A phenylalanine on a helix marks this site on ribosomal RNA large subunit methyltransferase H from Metamycoplasma arthritidis. A second phenylalanine and two lysines lie close by, and a loop offers further contacts. The binder is a nanobody, numbered sequentially along its chain rather than by an antibody scheme. Every structure, gain and loss described here is a computational estimate, not a measurement.

Target: MKLNIIAVGALTKEYKTLYEIYNKKVSFFSTINLIEIKEVTEPNIELKIKKETKLILEKIPKNSKVFYMSLTGKKMKSEEFASLLCEDNLTFIIGGSNGVEEKYFDNKICFSDLTFPHQLFRVILIEQIYRGFAINNNIKYHK

Starting nanobody: DVQLQASGGGSVQAGGSLRLSCVASQNVDDFDIIGWYRQVPGSQRERVALILDDQPSYAGSVEGRFTISRDNAKNSIYLQMNNLKPEDSAVYYCRALLGDNYWGQGTQVTVSS

Predicted starting complex, target first:
Amino acid sequence: MKLNIIAVGALTKEYKTLYEIYNKKVSFFSTINLIEIKEVTEPNIELKIKKETKLILEKIPKNSKVFYMSLTGKKMKSEEFASLLCEDNLTFIIGGSNGVEEKYFDNKICFSDLTFPHQLFRVILIEQIYRGFAINNNIKYHK
Amino acid sequence: DVQLQASGGGSVQAGGSLRLSCVASQNVDDFDIIGWYRQVPGSQRERVALILDDQPSYAGSVEGRFTISRDNAKNSIYLQMNNLKPEDSAVYYCRALLGDNYWGQGTQVTVSS
């Protein structure tokens, strides 16, 4: 199984530490390829979104099942999210602060109606991936 | 640093049994996750079995035939392998997580038909 995360921006030291805690746990089940896109410096928001979307699309691995993390996406419980981890090649996308051109993404997931900082959300995403592997392996980490 | 020493490999006929041992430099209950992986030449290491939150989990290809366990008194992790098949032939590695990931040096298992 190949598991990719495409995200805009870098993690600060504190969030990187939290991310790596879960990344090391996930590595018992699968290796995550983290692809960081540099945030585009562009005062025109519409153009920034277009440029960032283009950079994201260029980084999507071939033959990958793609899910964009979006407030407009399908709401899922942890068990439902875990079922996605059966794909051979899987990519999750976290857009920049202004989002993406969503028309390019057929599958979208909503974790919460709440808005989170993008760095914290990346940590939430890897924790949910770990939880999904625990569910799929009948491990009571998920209670 | 954590050190892991794997042993117990060898040659066995199909249908036979082997028990692999992995001695840790510290108490095995301290580890967040412990496990066994295997590798054939030219392939990536594949997960065989692990213990997470005191619960074992197995790859589908070995479920019902292999048992992972641990013994704190001996600082050891075990893999009991029953009903061995030629496709189980590989180098077996133990692995543990405590802050960082640690690997044993591996032990060869060869199953002849």

## Mutant 1

L50V+R95Y+L97V+D100V changes one CDR2 and three CDR3 residues. Leu50 rests on target Phe29, Arg95 on Ser27 and Phe28, and Leu97 on Lys24, Lys25 and Phe28, while Asp100 pairs with Lys24. The variant is predicted to lower affinity sharply. No reliable pose emerges, perhaps because shorter side chains and lost charges loosen several contacts together.

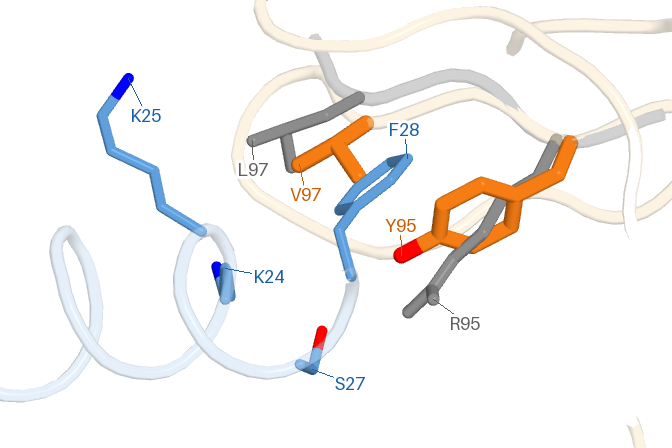
L97V and R95Y, overlaid on the earlier pose near Lys24, Lys25, Ser27 and Phe28, with old side chains gray, new ones orange and target residues blue. In every panel, a dashed line is a polar contact in that particular model; the description keeps to bonds found in a majority of the models.

## Mutant 2

D32E+D53N replaces two aspartates: CDR1 Asp32 grazes target Lys25, and CDR2 Asp53 grazes Tyr141. Introduced together, they improve predicted binding, and this becomes the current lead. Glu32 forms a salt bridge with Lys25, plausibly through its extra reach, while Asn53 only brushes the target loop.

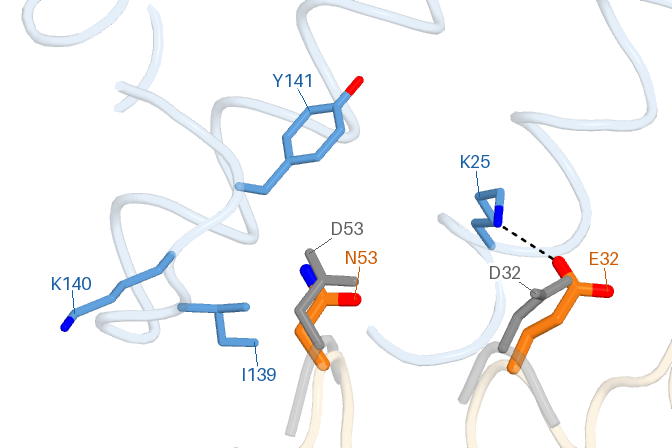
D53N and D32E near target Lys25, Ile139, Lys140 and Tyr141.

## Mutant 3

N53D+D100T alters Asn53, lightly touching target Ile139, Lys140 and Tyr141, and Asp100, paired with Lys24. In summary, it is a large predicted setback. Asp53 makes only glancing contacts, Thr100 loses the salt bridge, and binder Gln55 loses its hydrogen bond to the Lys140 backbone. Either lost bond could contribute.

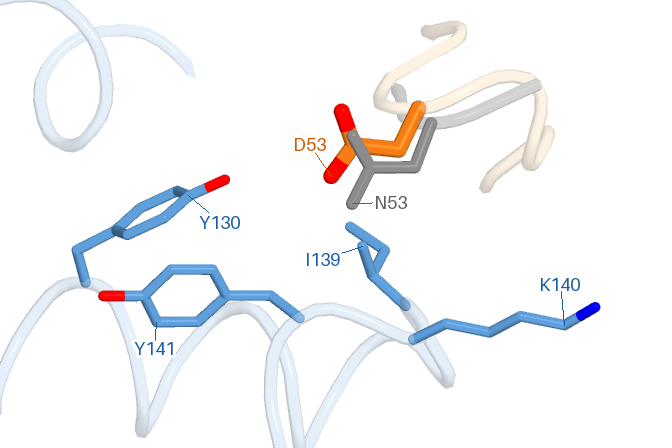
N53D near target Tyr130, Ile139, Lys140 and Tyr141.

## Mutant 4

I33L+N101Q changes CDR1 Ile33, seated against target Lys25 and Phe28, and CDR3 Asn101, which skims Lys24, Ser27 and Phe28. Relative to the current lead, predicted binding deteriorates badly. The complex has no dependable pose. Leucine branches differently from isoleucine and may fit less well, though the mutations are not separated.

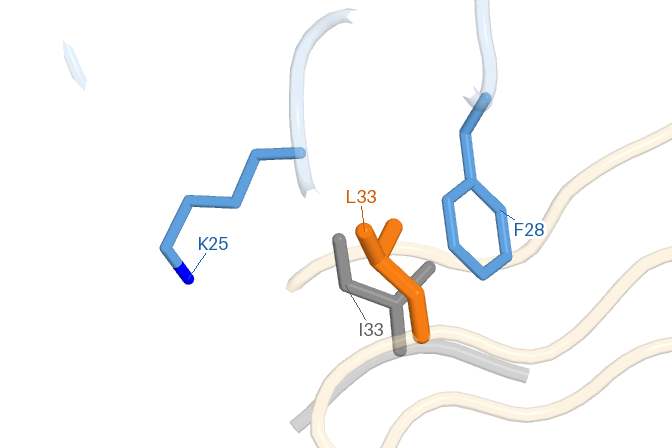
I33L beside target Lys25 and Phe28.

## Mutant 5

N53E+P56A revisits Asn53, at the edge of the target loop, and replaces CDR2 Pro56, which has no lasting contact. The variant is predicted to enhance affinity and is carried forward. Glu53 lies against target Ile139, Ala56 stays clear, and binder Asn101 now packs against Phe28. Greater reach at 53 or a freer backbone at 56 could be responsible.

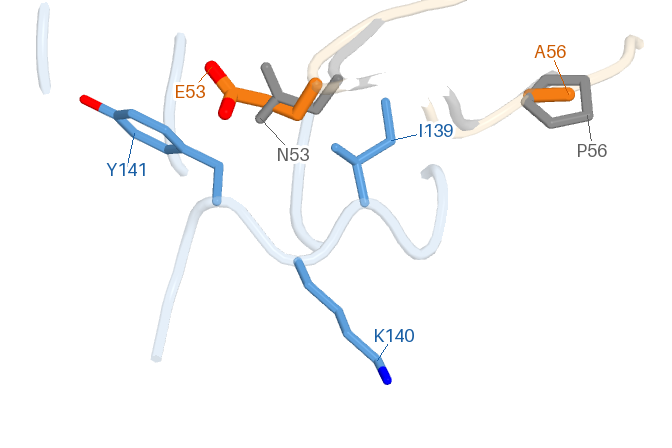
N53E and P56A near target Ile139, Lys140 and Tyr141.

## Mutant 6

I34V+D54G+L98Y+N101R changes three residues without stable target contacts, plus Asn101, which hydrogen-bonds to target Ser27 and touches Phe28. In this binder, the set improves predicted binding and becomes the current lead.

Arg101 keeps both contacts and extends to Lys24, while the other three remain out of contact. Binder Glu53 gains a hydrogen bond to target Tyr130. The Glu32 and Asp100 salt bridges disappear, as does one Arg95 bond to Ser27. Arginine's long stem and polar tip may suit this mixed surface, but no mutation can take sole credit.

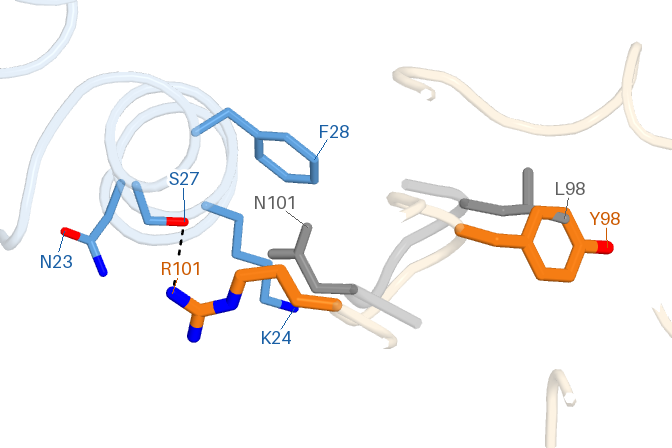
N101R and L98Y near target Asn23, Lys24, Ser27 and Phe28.

## Mutant 7

E32W+I33W+A96M+R101D replaces Glu32 and Ile33 by target Lys25, Ala96 at the margin of Phe28, and Arg101 across Lys24, Ser27 and Phe28. The predicted result is a major setback, with no credible pose. The tryptophans may crowd the helix, and aspartate lacks arginine's reach.

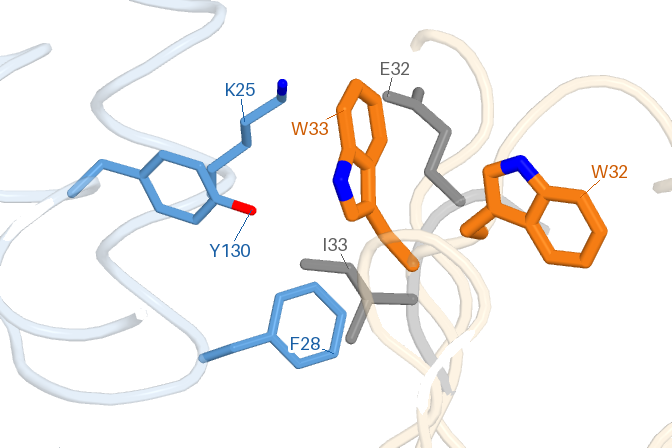
I33W and E32W near target Lys25, Phe28 and Tyr130.

## Mutant 8

L97Y+R101W changes two CDR3 residues that both pack against target Lys24 and Phe28. Against the current lead, predicted binding falls steeply. The pose becomes uncertain, suggesting that two rigid rings fit poorly where slimmer chains sat.

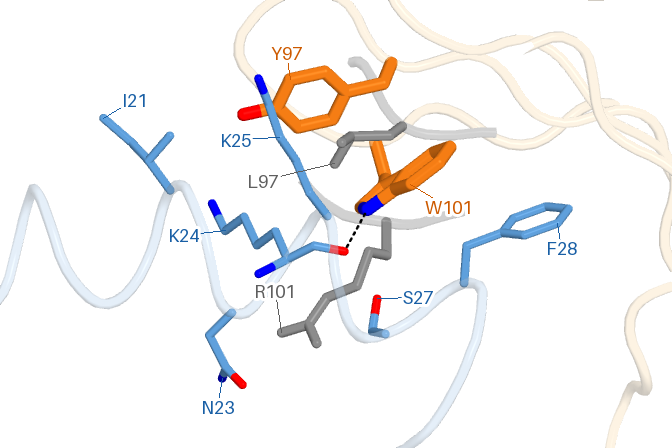
R101W and L97Y near target Lys24, Lys25, Ser27 and Phe28.

## Mutant 9

E53M+A56W+R95I+R101Q spans CDR2 and CDR3. In the current lead, Glu53 pairs with target Lys25, bonds to Tyr130 and contacts Ile139 and Tyr141. Ala56 grazes Ile139, and both arginines engage Ser27 and Phe28. The variant is predicted to be strongly affinity-lowering. No trustworthy pose remains, possibly because methionine and isoleucine cannot replace the polar bonds.

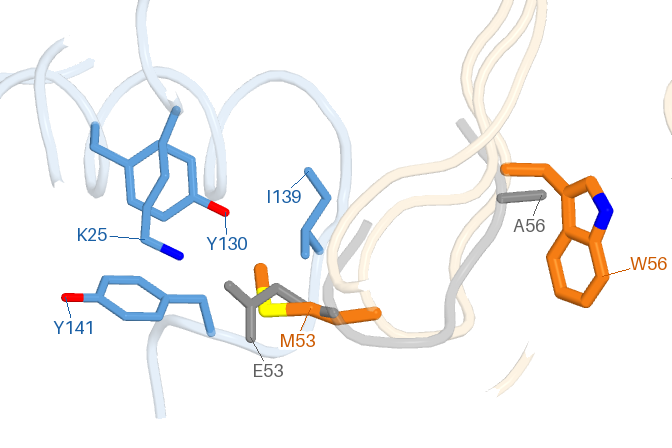
E53M and A56W near target Lys25, Tyr130, Ile139 and Tyr141.

## Mutant 10

E32D+Q55S+S57A+L97F alters Glu32, near target Lys25; Gln55, against Ile139 and Lys140; Ser57, bonded to Asn137; and Leu97, on Lys24 and Phe28. These mutations greatly impair predicted binding.

Asp32 forms a salt bridge with Lys25, and Phe97 adds packing there. However, Ser55 and Ala57 merely lean on Ile139, losing the bonds to Lys140 and Asn137. Binder Glu53, Gly99 and Arg101 also shed contacts. The losses apparently outweigh the gains.

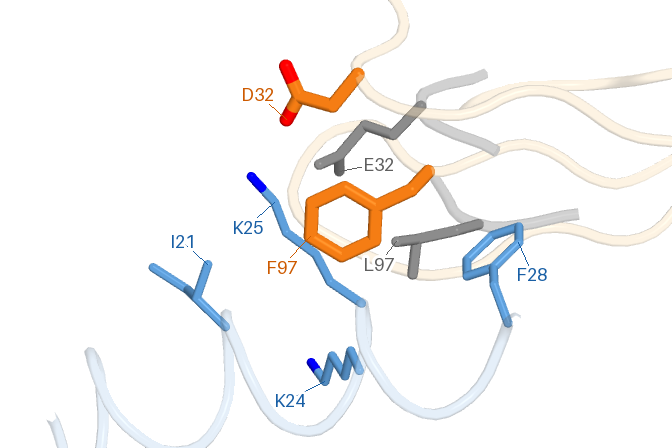
L97F and E32D near target Ile21, Lys24, Lys25 and Phe28.

## Mutant 11

A96L+G99D changes Ala96, just touching target Phe28, and Gly99, whose backbone bonds to Lys24. The prediction amounts to a severe setback, without a reliable pose. Leucine may be too bulky, or CDR3 may need a backbone shape that favors glycine.

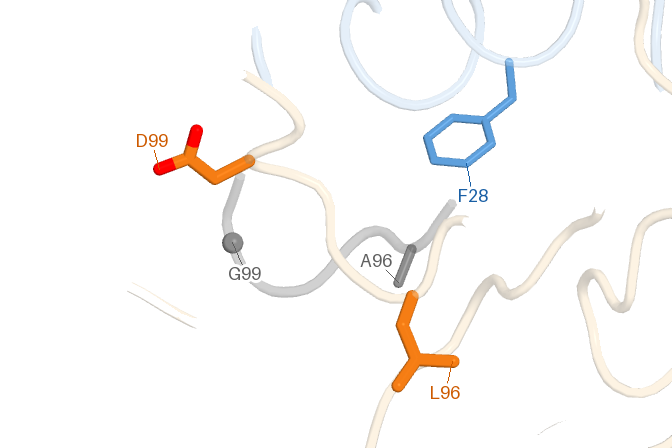
G99D and A96L, overlaid on the earlier pose near target Phe28.

## Mutant 12

R95K+G99A replaces Arg95, which bonds to the target Ser27 backbone and lies against Phe28, and Gly99, bonded to Lys24. Compared with the current lead, predicted binding deteriorates markedly.

Lys95 bonds to the Phe28 backbone instead, and Ala99 loses contact. Framework Tyr37 loses its own bond to that backbone, and Arg47 stops packing on target Phe29. Binder Ser57 shifts to the Asn137 backbone, and Leu52 reaches Ala134. These chemically modest changes seem to reseat the whole nanobody.

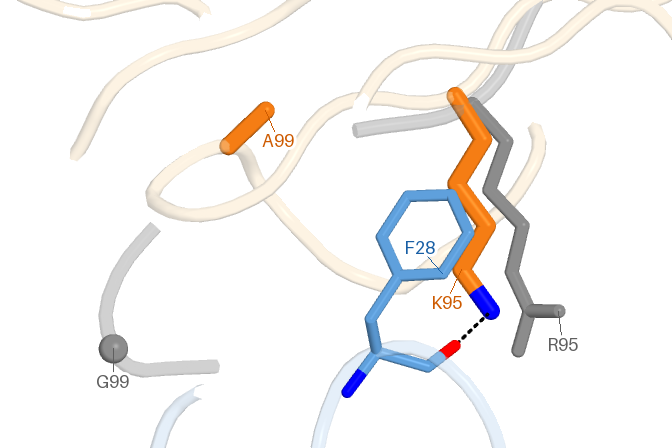
R95K and G99A near target Phe28, with the old binder overlaid on the new pose.

## Mutant 13

I33G+L50N+E53T+L97Y changes the three aliphatic residues on target Phe28, along with Glu53, which links Lys25 to Tyr130 and the loop. The variant is predicted to reduce affinity greatly and yields no convincing pose. Glycine and asparagine probably strip hydrophobic cover from the phenylalanines.

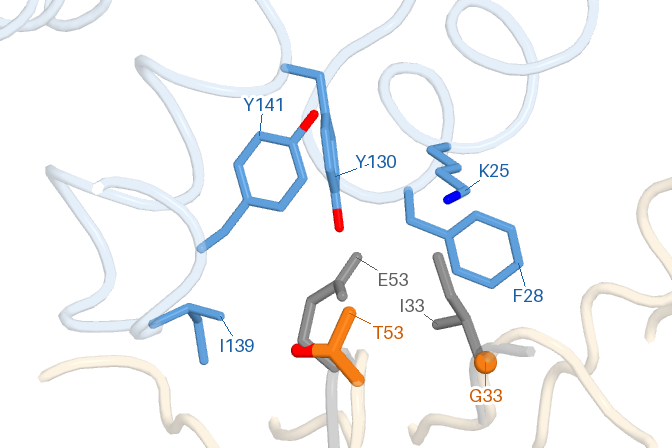
E53T and I33G, overlaid on the earlier pose near target Lys25, Phe28, Tyr130, Ile139 and Tyr141.

## Mutant 14

E32D+E53D shortens Glu32, which grazes target Lys25, and Glu53, which bonds to Lys25 and Tyr130. The pair heavily impairs predicted binding. Asp32 loses contact and Asp53 only brushes Ile139. With charge unchanged, reach is the likely explanation.

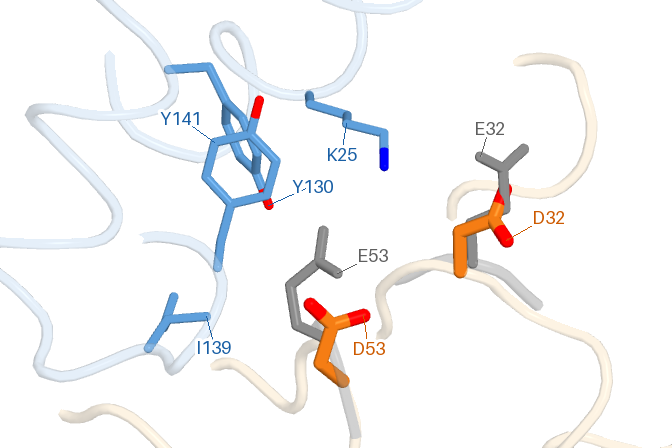
E32D and E53D near target Lys25, Tyr130, Ile139 and Tyr141.

## Mutant 15

I33L+S57G changes Ile33, against target Lys25 and Phe28, and Ser57, bonded to Asn137. Overall, it is a large predicted setback with no settled pose. Both mutants containing I33L fare this way, which casts suspicion on leucine, although losing the serine hydroxyl may also matter.

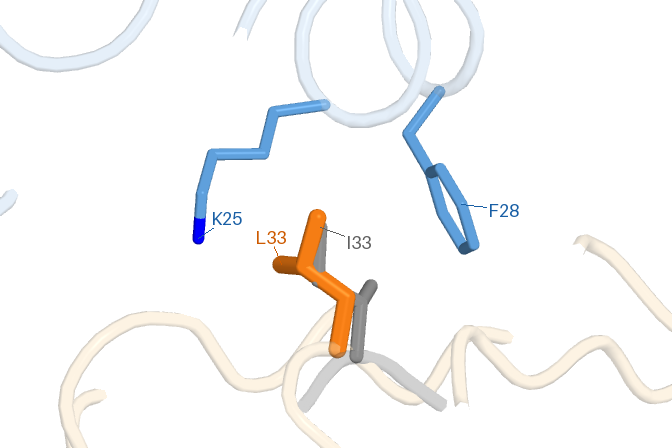
I33L next to target Lys25 and Phe28.

## Mutant 16

E53D+S57R alters Glu53, bonded to target Lys25 and Tyr130, and Ser57, bonded to Asn137. Predicted binding drops far below that of the current lead.

Asp53 only skims Ile139 and Lys140, while Arg57 reaches the Asn137 backbone and Asn138. Binder Glu32 and Arg95 regain bonds to Lys25 and Ser27, but Gln55 loses its Ile139 packing and Lys140 bond, and Arg47 its Phe29 packing. Aspartate again looks too short, and arginine may displace CDR2.

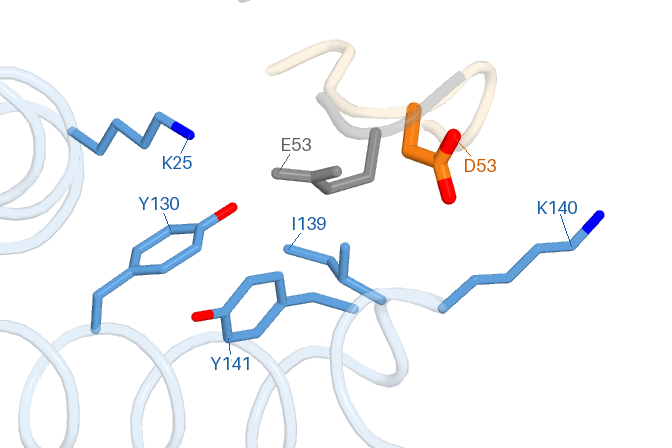
E53D near target Lys25, Tyr130, Ile139, Lys140 and Tyr141.

## What the predictions favor

Mutant 6 is the best design, carrying D32E+I34V+D53E+D54G+P56A+L98Y+N101R. Its modelled interface is confident, and it is predicted to bind far better than the starting nanobody.

Final nanobody: DVQLQASGGGSVQAGGSLRLSCVASQNVDDFEIVGWYRQVPGSQRERVALILEGQASYAGSVEGRFTISRDNAKNSIYLQMNNLKPEDSAVYYCRALYGDRYWGQGTQVTVSS

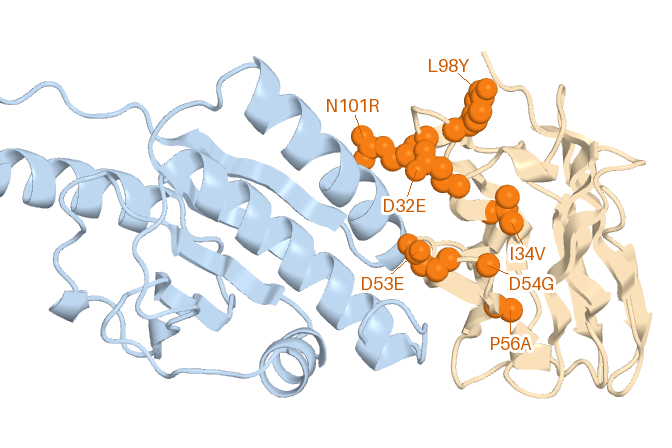
The final complex, with the target pale blue, the binder pale orange and side chains that differ from the start as orange spheres.

The predictions favor aliphatic cover for target Phe28 and Phe29 from binder Ile33, Leu50, Leu52 and Leu97, with framework Tyr37 and Arg47 bonding to the phenylalanines' backbone. In CDR3, they favor arginines at 95 and 101, which pack on Phe28 while bonding to Ser27, and glycine at 99 for its backbone bond to Lys24.

In CDR2, position 53 appears to need glutamate's length and charge to join target Lys25, Tyr130 and the loop. Gln55 and Ser57 supply hydrogen bonds to the Lys140 backbone and Asn137. The salt bridges from binder positions 32 and 100 look less essential, since the best design lacks both.

Changes to avoid include aspartate at 53, aromatic rings at 97, and replacing Ile33, Arg95, Gly99 or Ser57. Each is tested only alongside other mutations, so these cautions remain inferences.